The target is endoribonuclease YbeY from Desulfovibrionaceae.

Target sequence: MTCDISIVNETRLDPRFPFSRHELGDLMNILLDSLGLEGCSLVIKLVADQEIARLNKEFMGCVGPTNVLSFPVADEPELGVRQEGEGPVFLGELALSVDAVGREASLYGQPPVLHLARLLAHGTLHLAGYDHGDSMYDMTDAAVDRVQLEYAVVE

Starting minibinder: GPPQILDPWLQENLVYFVQKSKDPEELLRRFLKLYNVTAEDLAEQLSEEQYQKIAAAVEKVKAEEAAQ

Co-folded model of the target and the binder:
């Protein structure tokens, strides 16, 4: 079952972000399945560093750009049993800096698709109400490993 | 308190990759430059646990180099 993922491109120039909307959707379906969130939906806003820095300051009180910000609909969403015919549970929105994906993949020596997967998985777990901790990091690692296997990416 | 220069979310990724790096000091230097953050500001923002993880990673590589 394909998850309902809405991707909004809010940057005019995206030649350094090598992923199509279709590829992002496919990636997110793998991630949501790995995270046990296949019945959920979210919005992904693709932004540049300037916009994410504005959001970071406004909502986190932090100076400068970051890589991803999560804007959940609820602090602890209800992810219970779903009845046949019910629509997906909307988790909220991610703001993802297209500039940060390439910059950080280079910084950390990671394939861009795996670093993107890490950022999206982590952001999505925040939307789902997970707190920072070992469980969240383990789930993120597992989701990235799943992407690596499905994309046949060699590290 | 003083304004935060570094977002906590960004710090968590840094720590994770520093622990896996073959050259954590170079990674840290590049991070500080890219995000325009001083070493002092980073040290002040890190939790004690995060700081110890970074310090251990740096010391591990230094010990390996000294044993060459």
């Amino acid at each position: 079952m394909t998850c309902d993922i809405s991707i909004v491109n809010e940057t005019r120039l995206d030649p350094r972000f090598p992923f199509s909307r279709h590829e992002l959707g496919d990636l997110m379906n793998i991630l949501l399945d790995s995270l046990g969130l296949e019945g959920c939906s979210l919005v992904i806003k693709l932004v540049a560093d300037q916009e994410i820095a504005r959001l970071n300051k406004e909502f986190m009180g932090c100076v400068g750009p970051t890589n991803v910000l999560s804007f959940p609909v609820a602090d602890e969403p209800e992810l219970g049993v779903r009845q046949e015919g019910e629509g997906p549970v909307f988790l909220g929105e991610l703001a993802l800096s297209v500039d940060a994906v390439g910059r950080e993949a280079s910084l950390y020596g990671q394939p861009p698709v795996l670093h993107l997967a890490r950022l999206l998985a982590h952001g999505t777990l925040h939307l789902a109400g997970y707190d920072h901790g070992d469980s969240m990091y383990d789930m993120t690692d597992a989701a990235v490993d799943r992407v690596q296997l499905e994309y046949a990416v060699v590290e | 308190g003083p304004p935060q220069i570094l977002d906590p979310w960004l710090q968590e990724n840094l720590v994770y990759f520093v622990q896996k790096s073959k050259d954590p000091e170079e990674l840290l230097r590049r991070f500080l430059k890219l995000y325009n953050v001083t070493a002092e500001d980073l040290a002040e923002q890190l939790s004690e646990e995060q700081y110890q993880k970074i310090a251990a990673a740096v010391e591990k590589v230094k010990a390996e180099e000294a044993a060459q």

Every structure and every effect on binding that we discuss is a computer prediction, with nothing measured at the bench.

## Round 1: positions 14 and 35

We begin with L to I at position 14 and Y to D at position 35. In the binder's first helix, L14 only grazes target Y108; in its second, Y35 hydrogen-bonds to target E104.

The pair is predicted to be severely damaging, so the starting design remains our incumbent, the best so far. No reliable bound arrangement emerges. Aspartate may be repelled by the acidic E104, but we cannot separate that from the isoleucine's effect.

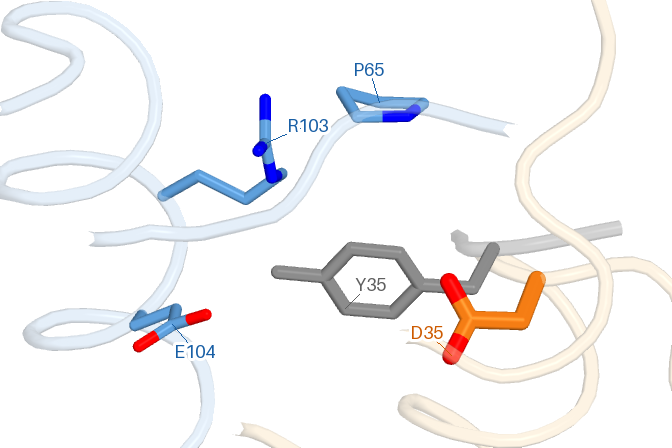
Y to D at position 35, overlaid on the earlier design's pose, with the old side chain gray, the new one orange, and target P65, R103 and E104 blue. Throughout, dashed lines are the polar contacts of just the one model drawn; the description keeps to bonds found in a majority of the models.

## Round 2: position 13

Next comes N to D at position 13, where the asparagine lightly brushes target N67, E104, Y108, R118 and L119.

This variant outperforms the incumbent in silico and replaces it. D13 forms a salt bridge with target R118, which plausibly outweighs having the negative E104 nearby. Binder I5 also gains a backbone hydrogen bond with target V63.

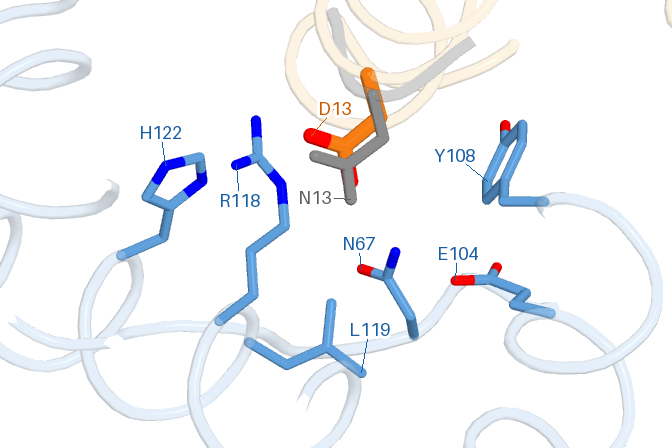
N to D at position 13, amid target residues including E104 and R118.

## Round 3: positions 5 and 7

Now to the binder's opening loop, with I to K at position 5 and D to N at position 7. I5 rests against target C62 and bonds to the V63 backbone; D7 hydrogen-bonds to target T66.

The predicted effect is positive, and we keep both. K5 stays against C62 without the backbone bond, N7 leans on T66, and binder W9 and L10 gain contacts. Perhaps the loop lets the first helix settle better, though either edit could be responsible.

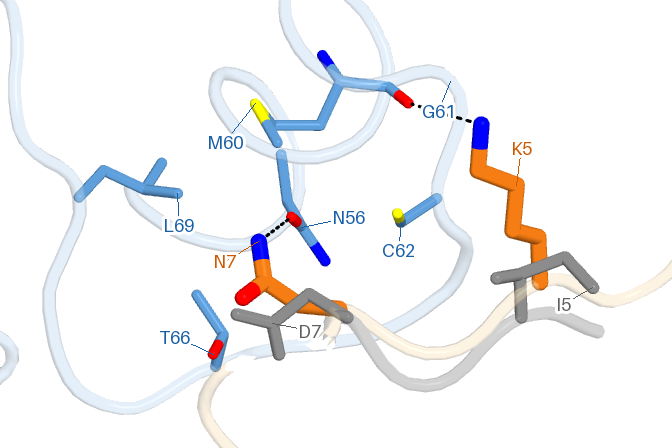
I to K at position 5 and D to N at position 7, near target C62 and T66.

## Round 4: positions 9 and 31

Consider W to E at position 9 with F to M at position 31. The tryptophan lies against target V68, S70, H122, G123 and H126, and the phenylalanine against target L107.

The combination is computed to be unfavorable, so we drop it. E9 hydrogen-bonds to target H122, H126 and H132, and M31 still meets L107, but binder Y16 loses its bond to target R118. The new polar contacts may not repay the loss of aromatic surface.

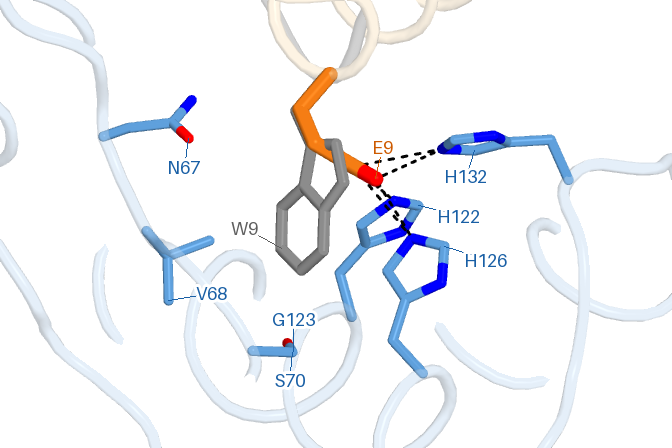
W to E at position 9, with target V68, H122, H126 and H132.

## Round 5: position 13

What about D to N at position 13, restoring the original residue? In the incumbent's model, D13 sits near target E104, and its salt bridge is no longer evident.

The variant is expected to be a weaker binder, and D13 stays. N13 touches target Y108, while the binder's second helix loses contacts with target L107 and E104. Both directions of this swap favor aspartate, possibly because it influences how the whole binder sits.

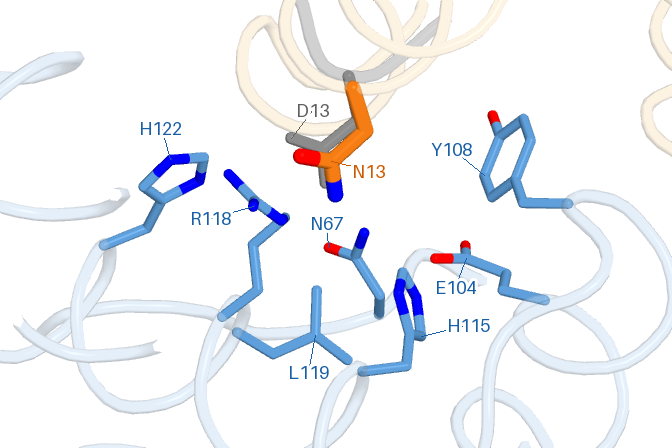
D to N at position 13, with target E104, Y108 and R118.

## Round 6: positions 12 and 30

Here we have E to N at position 12 and R to Y at position 30. E12 hydrogen-bonds to target H132 and Y137, while R30 lies along target L107.

This design underperforms badly in silico and is set aside. N12 holds Y137 but loses H132, Y30 scarcely reaches L107, and binder F31, L34 and Y35 all lose packing. Both helices seem to loosen, so we cannot blame one edit.

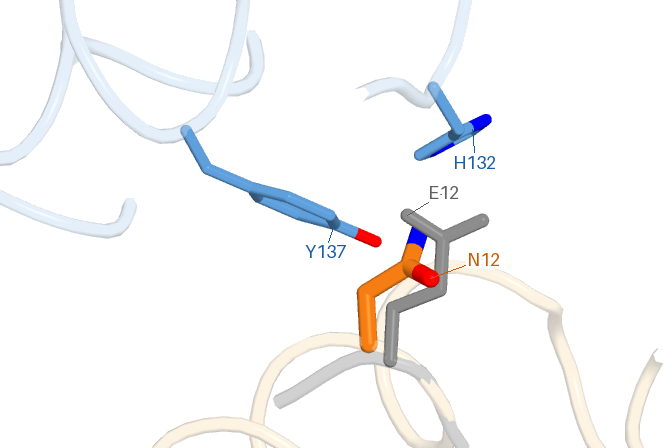
E to N at position 12, beside target H132 and Y137.

## Round 7: position 10

The edit is L to T at position 10, where the leucine sits against target T66 and N67.

It is predicted to be tolerated, with essentially no change, and the incumbent keeps L10. T10 hydrogen-bonds to N67, and binder N7 gains bonds to T66 and N67, but binder E12 loses its bond to target H132 and some packing disappears. The gains and losses may simply cancel.

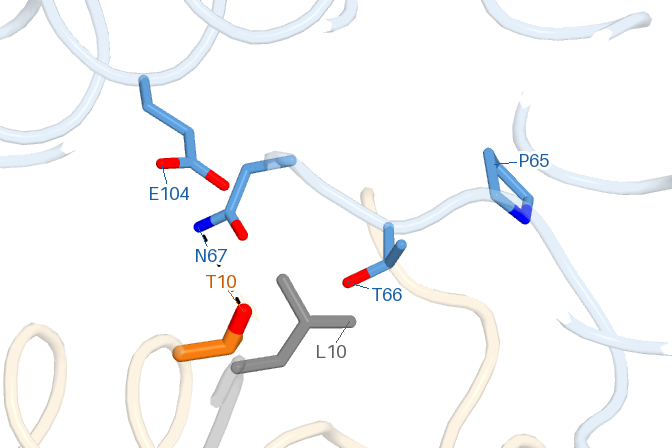
L to T at position 10, next to target T66 and N67.

## Round 8: positions 14 and 31

Now L to I at position 14 is paired with F to K at position 31. L14 skims target Y108, and F31 presses against target L107.

The predicted effect is strongly negative, and neither edit survives. The binder cannot be placed with confidence. A charged lysine would be a poor partner for L107, but isoleucine, branching close to the backbone, could also disturb the first helix.

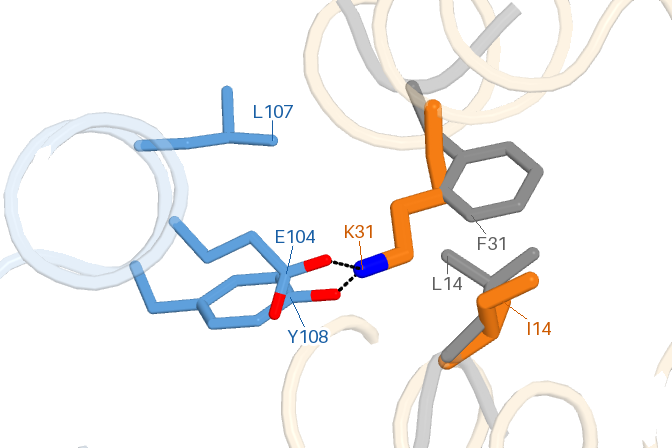
L to I at position 14 and F to K at position 31, with target E104, L107 and Y108.

## Round 9: positions 7 and 35

Take N to W at position 7 and Y to W at position 35. N7 contacts target T66, while Y35 both lies against and hydrogen-bonds to target R103 and E104.

In silico, the variant underperforms, leaving the incumbent in place. W7 reaches target M60, T66 and L69 and bonds to the V68 backbone. W35 touches target P65, T66 and E104 but lacks the tyrosine's hydrogen bonds. That loss may matter more than the added surface, as may binder L10 slipping off T66.

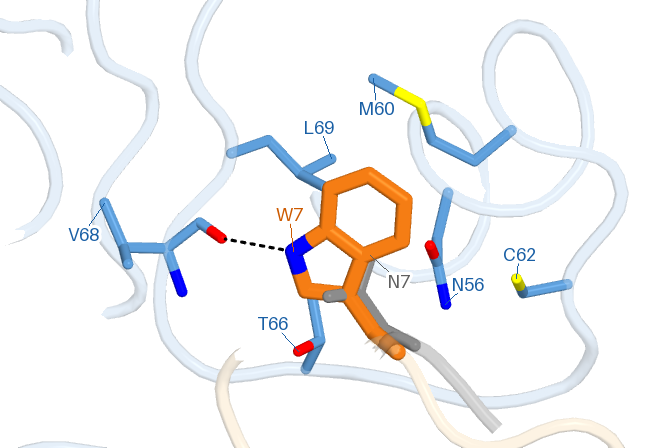
N to W at position 7, with target M60, T66, V68 and L69.

## Round 10: positions 27 and 31

On the second helix, we try L to V at position 27 and F to R at position 31. Both old residues touch target L107, and L27 also meets target Y108.

Together they are computed to be highly unfavorable, and we discard them. There is no trustworthy complex to inspect. My inference is that shortening one hydrophobic side chain and charging another spoils the surface covering L107.

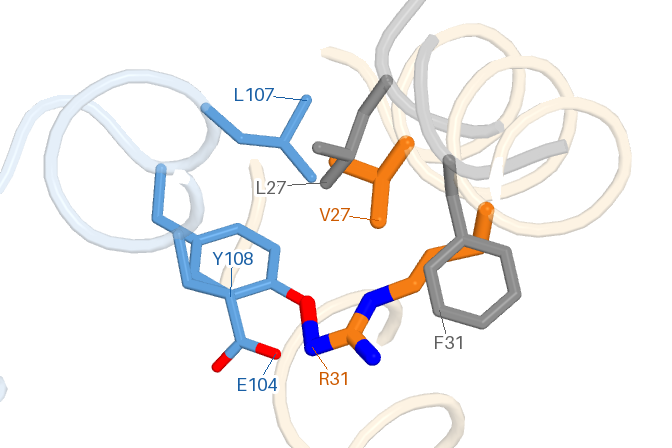
L to V at position 27 and F to R at position 31, with target E104, L107 and Y108.

## Round 11: positions 9 and 65

This round brings W to H at position 9 and E to Q at position 65. W9 occupies the site around target V68, H122 and H126; E65, in the binder's fourth helix, has no lasting target contact.

The pair is predicted to be advantageous, giving us a new incumbent. H9 nestles against H122 and H126 and hydrogen-bonds to H126 and the V68 backbone. Unlike the earlier glutamate, histidine offers polar bonds while retaining a flat ring. That is the likelier explanation, since Q65 stays off the interface, but the edits are not tested separately.

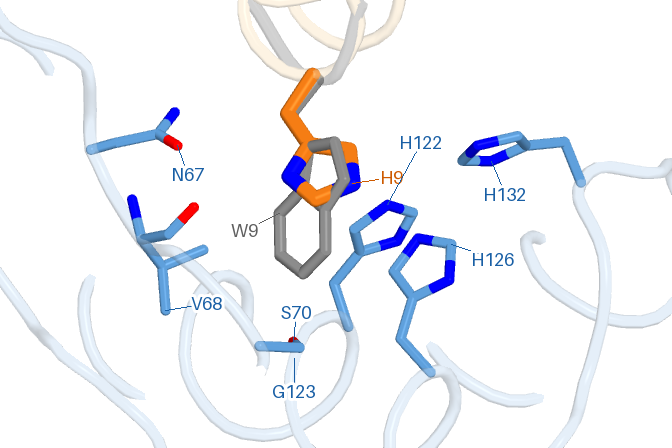
W to H at position 9, with target V68, H122 and H126.

## Round 12: positions 5 and 12

We turn to K to R at position 5 and E to D at position 12. K5 touches target C62 and, in this incumbent, bonds to the V63 backbone. E12 hydrogen-bonds to target H132 and rests against it and Y137.

We get what is expected to be a weaker binder, and keep neither edit. R5 reproduces the lysine's contacts, whereas D12 retains the hydrogen bond but loses the packing. As with asparagine earlier, the side chain may be too short.

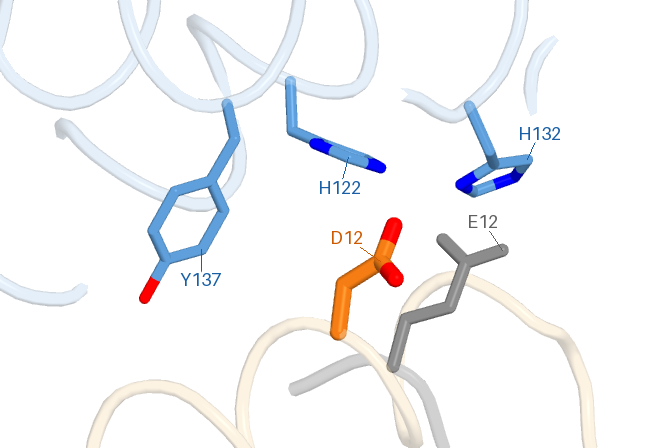
E to D at position 12, near target H122, H132 and Y137.

## Round 13: positions 16 and 35

Next are Y to K at position 16 and Y to W at position 35. Y16 hydrogen-bonds to target R118 and D141, as Y35 does to target R103 and E104.

The predicted effect is large and negative, so both tyrosines stay. K16 makes a salt bridge with D141 but brings positive charge close to R118. W35 again lacks hydrogen bonds, and the opening loop loses contacts. Tyrosine probably suits these mixed-charge sites because its neutral hydroxyl can both donate and accept.

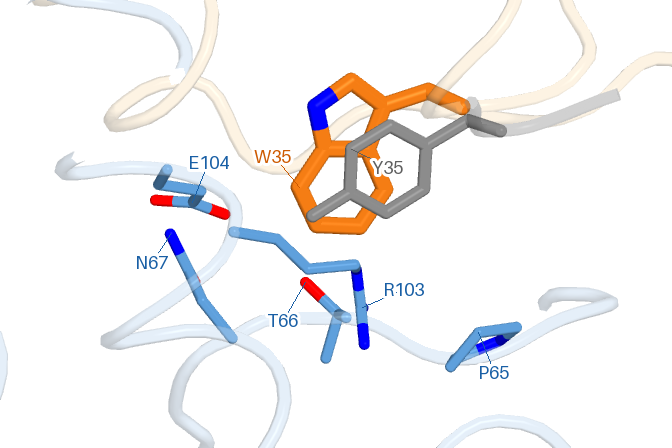
Y to W at position 35, with target P65, T66, R103 and E104.

## Round 14: positions 4 and 5

Back in the loop, we have Q to P at position 4 and K to Y at position 5. Q4 touches target V63; K5 bonds to that residue's backbone and contacts target C62.

These edits are computed to be unfavorable and are left behind. Y5 still meets C62, but the backbone bond is gone and P4 finds no stable partner. Proline's rigidity may hold the loop out of register.

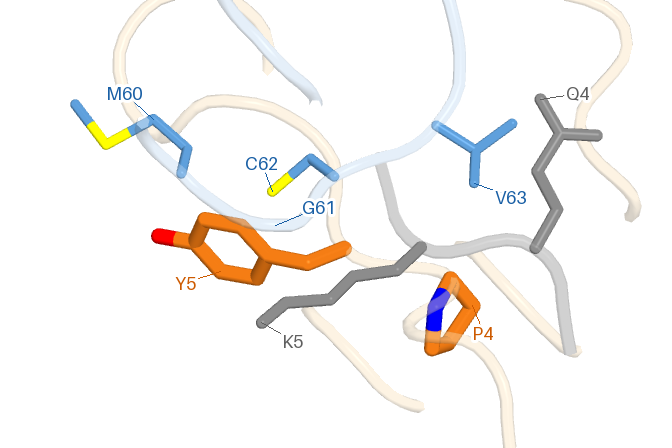
Q to P at position 4 and K to Y at position 5, alongside target C62 and V63.

## Round 15: positions 10 and 17

Now consider L to F at position 10 and F to Y at position 17. L10 contacts target T66 and N67, and F17 sits among target Y108, Q110, H115 and R118.

The variant underperforms by a wide margin in silico, and the incumbent stands. F10 loses T66 and Y17 loses H115, with their other partners retained. Crowding or a buried hydroxyl is possible, but these modest contact changes do not explain so large a drop.

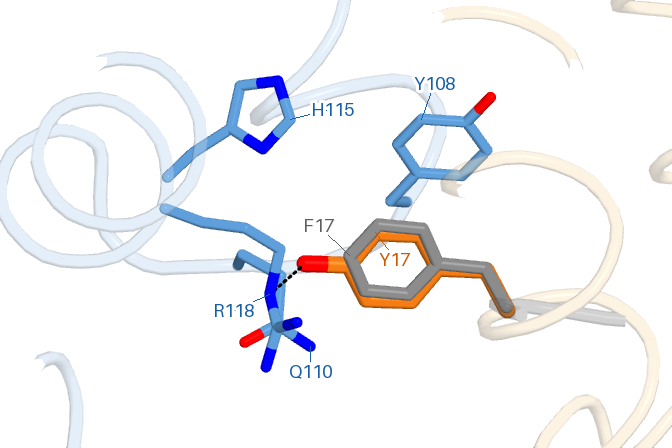
F to Y at position 17, among target Y108, Q110, H115 and R118.

## Round 16: positions 4 and 17

Here the edits are Q to F at position 4 and F to W at position 17. Q4 lies against target V63, and F17 against target Y108, Q110, H115 and R118.

The combination is computed to be favorable, and both are adopted. F4 keeps V63, W17 keeps all but H115, and binder R30 gains a hydrogen bond to target S106. So losing H115 need not be costly. Either new ring might cover its partners better, though we cannot divide the credit.

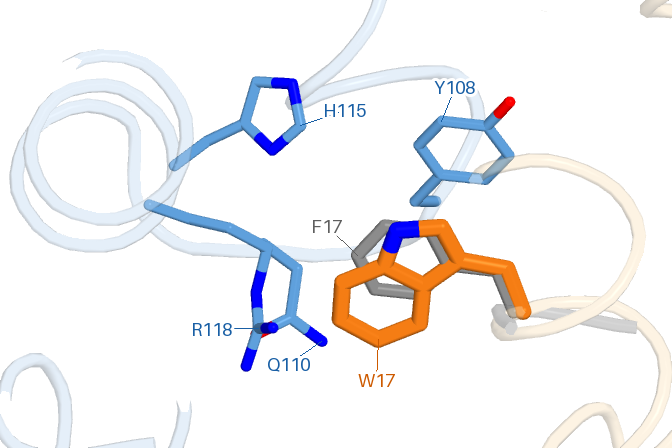
F to W at position 17, with target Y108, Q110, H115 and R118.

## What this target wants

That last incumbent is our best design, and it far outperforms the start in silico. It carries F4, K5, N7, H9, D13, W17 and Q65, and its interface is modelled with confidence.

Final sequence: GPPFKLNPHLQEDLVYWVQKSKDPEELLRRFLKLYNVTAEDLAEQLSEEQYQKIAAAVEKVKAEQAAQ

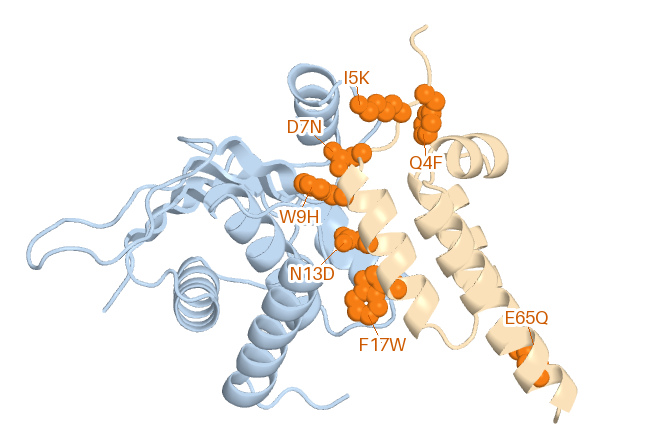
The final complex, with the target pale blue, the binder pale orange, and side chains that differ from the start as orange spheres.

So what should you take away? In the binder's opening loop, the predictions favor F4 against target V63, a backbone at position 5 able to pair with that same valine, and N7 near target N56 and T66.

Along the first helix, they favor a polar ring at position 9, facing target H122 and H132, and glutamate's reach at 12, also toward H132. Position 10 accepts leucine or threonine. Aspartate at 13, which ends up bonded to target N67, is the only gain traced to a single edit. Aromatics follow, with Y16 between target R118 and D141, and W17 against target Y108, Q110 and R118.

On the second helix, they favor keeping L27, F31 and L34 as a hydrophobic face that, along with R30, covers target L107 and Y108. Binder Y35 supplies hydrogen bonds to target R103 and E104.

The predictions argue against charge at 31, replacing either tyrosine at 16 or 35, shortening 12, and introducing proline at 4, glutamate at 9 or isoleucine at 14. They also disfavor F10 combined with Y17. Remember that each of those warnings comes from paired edits, so the individual culprits remain uncertain.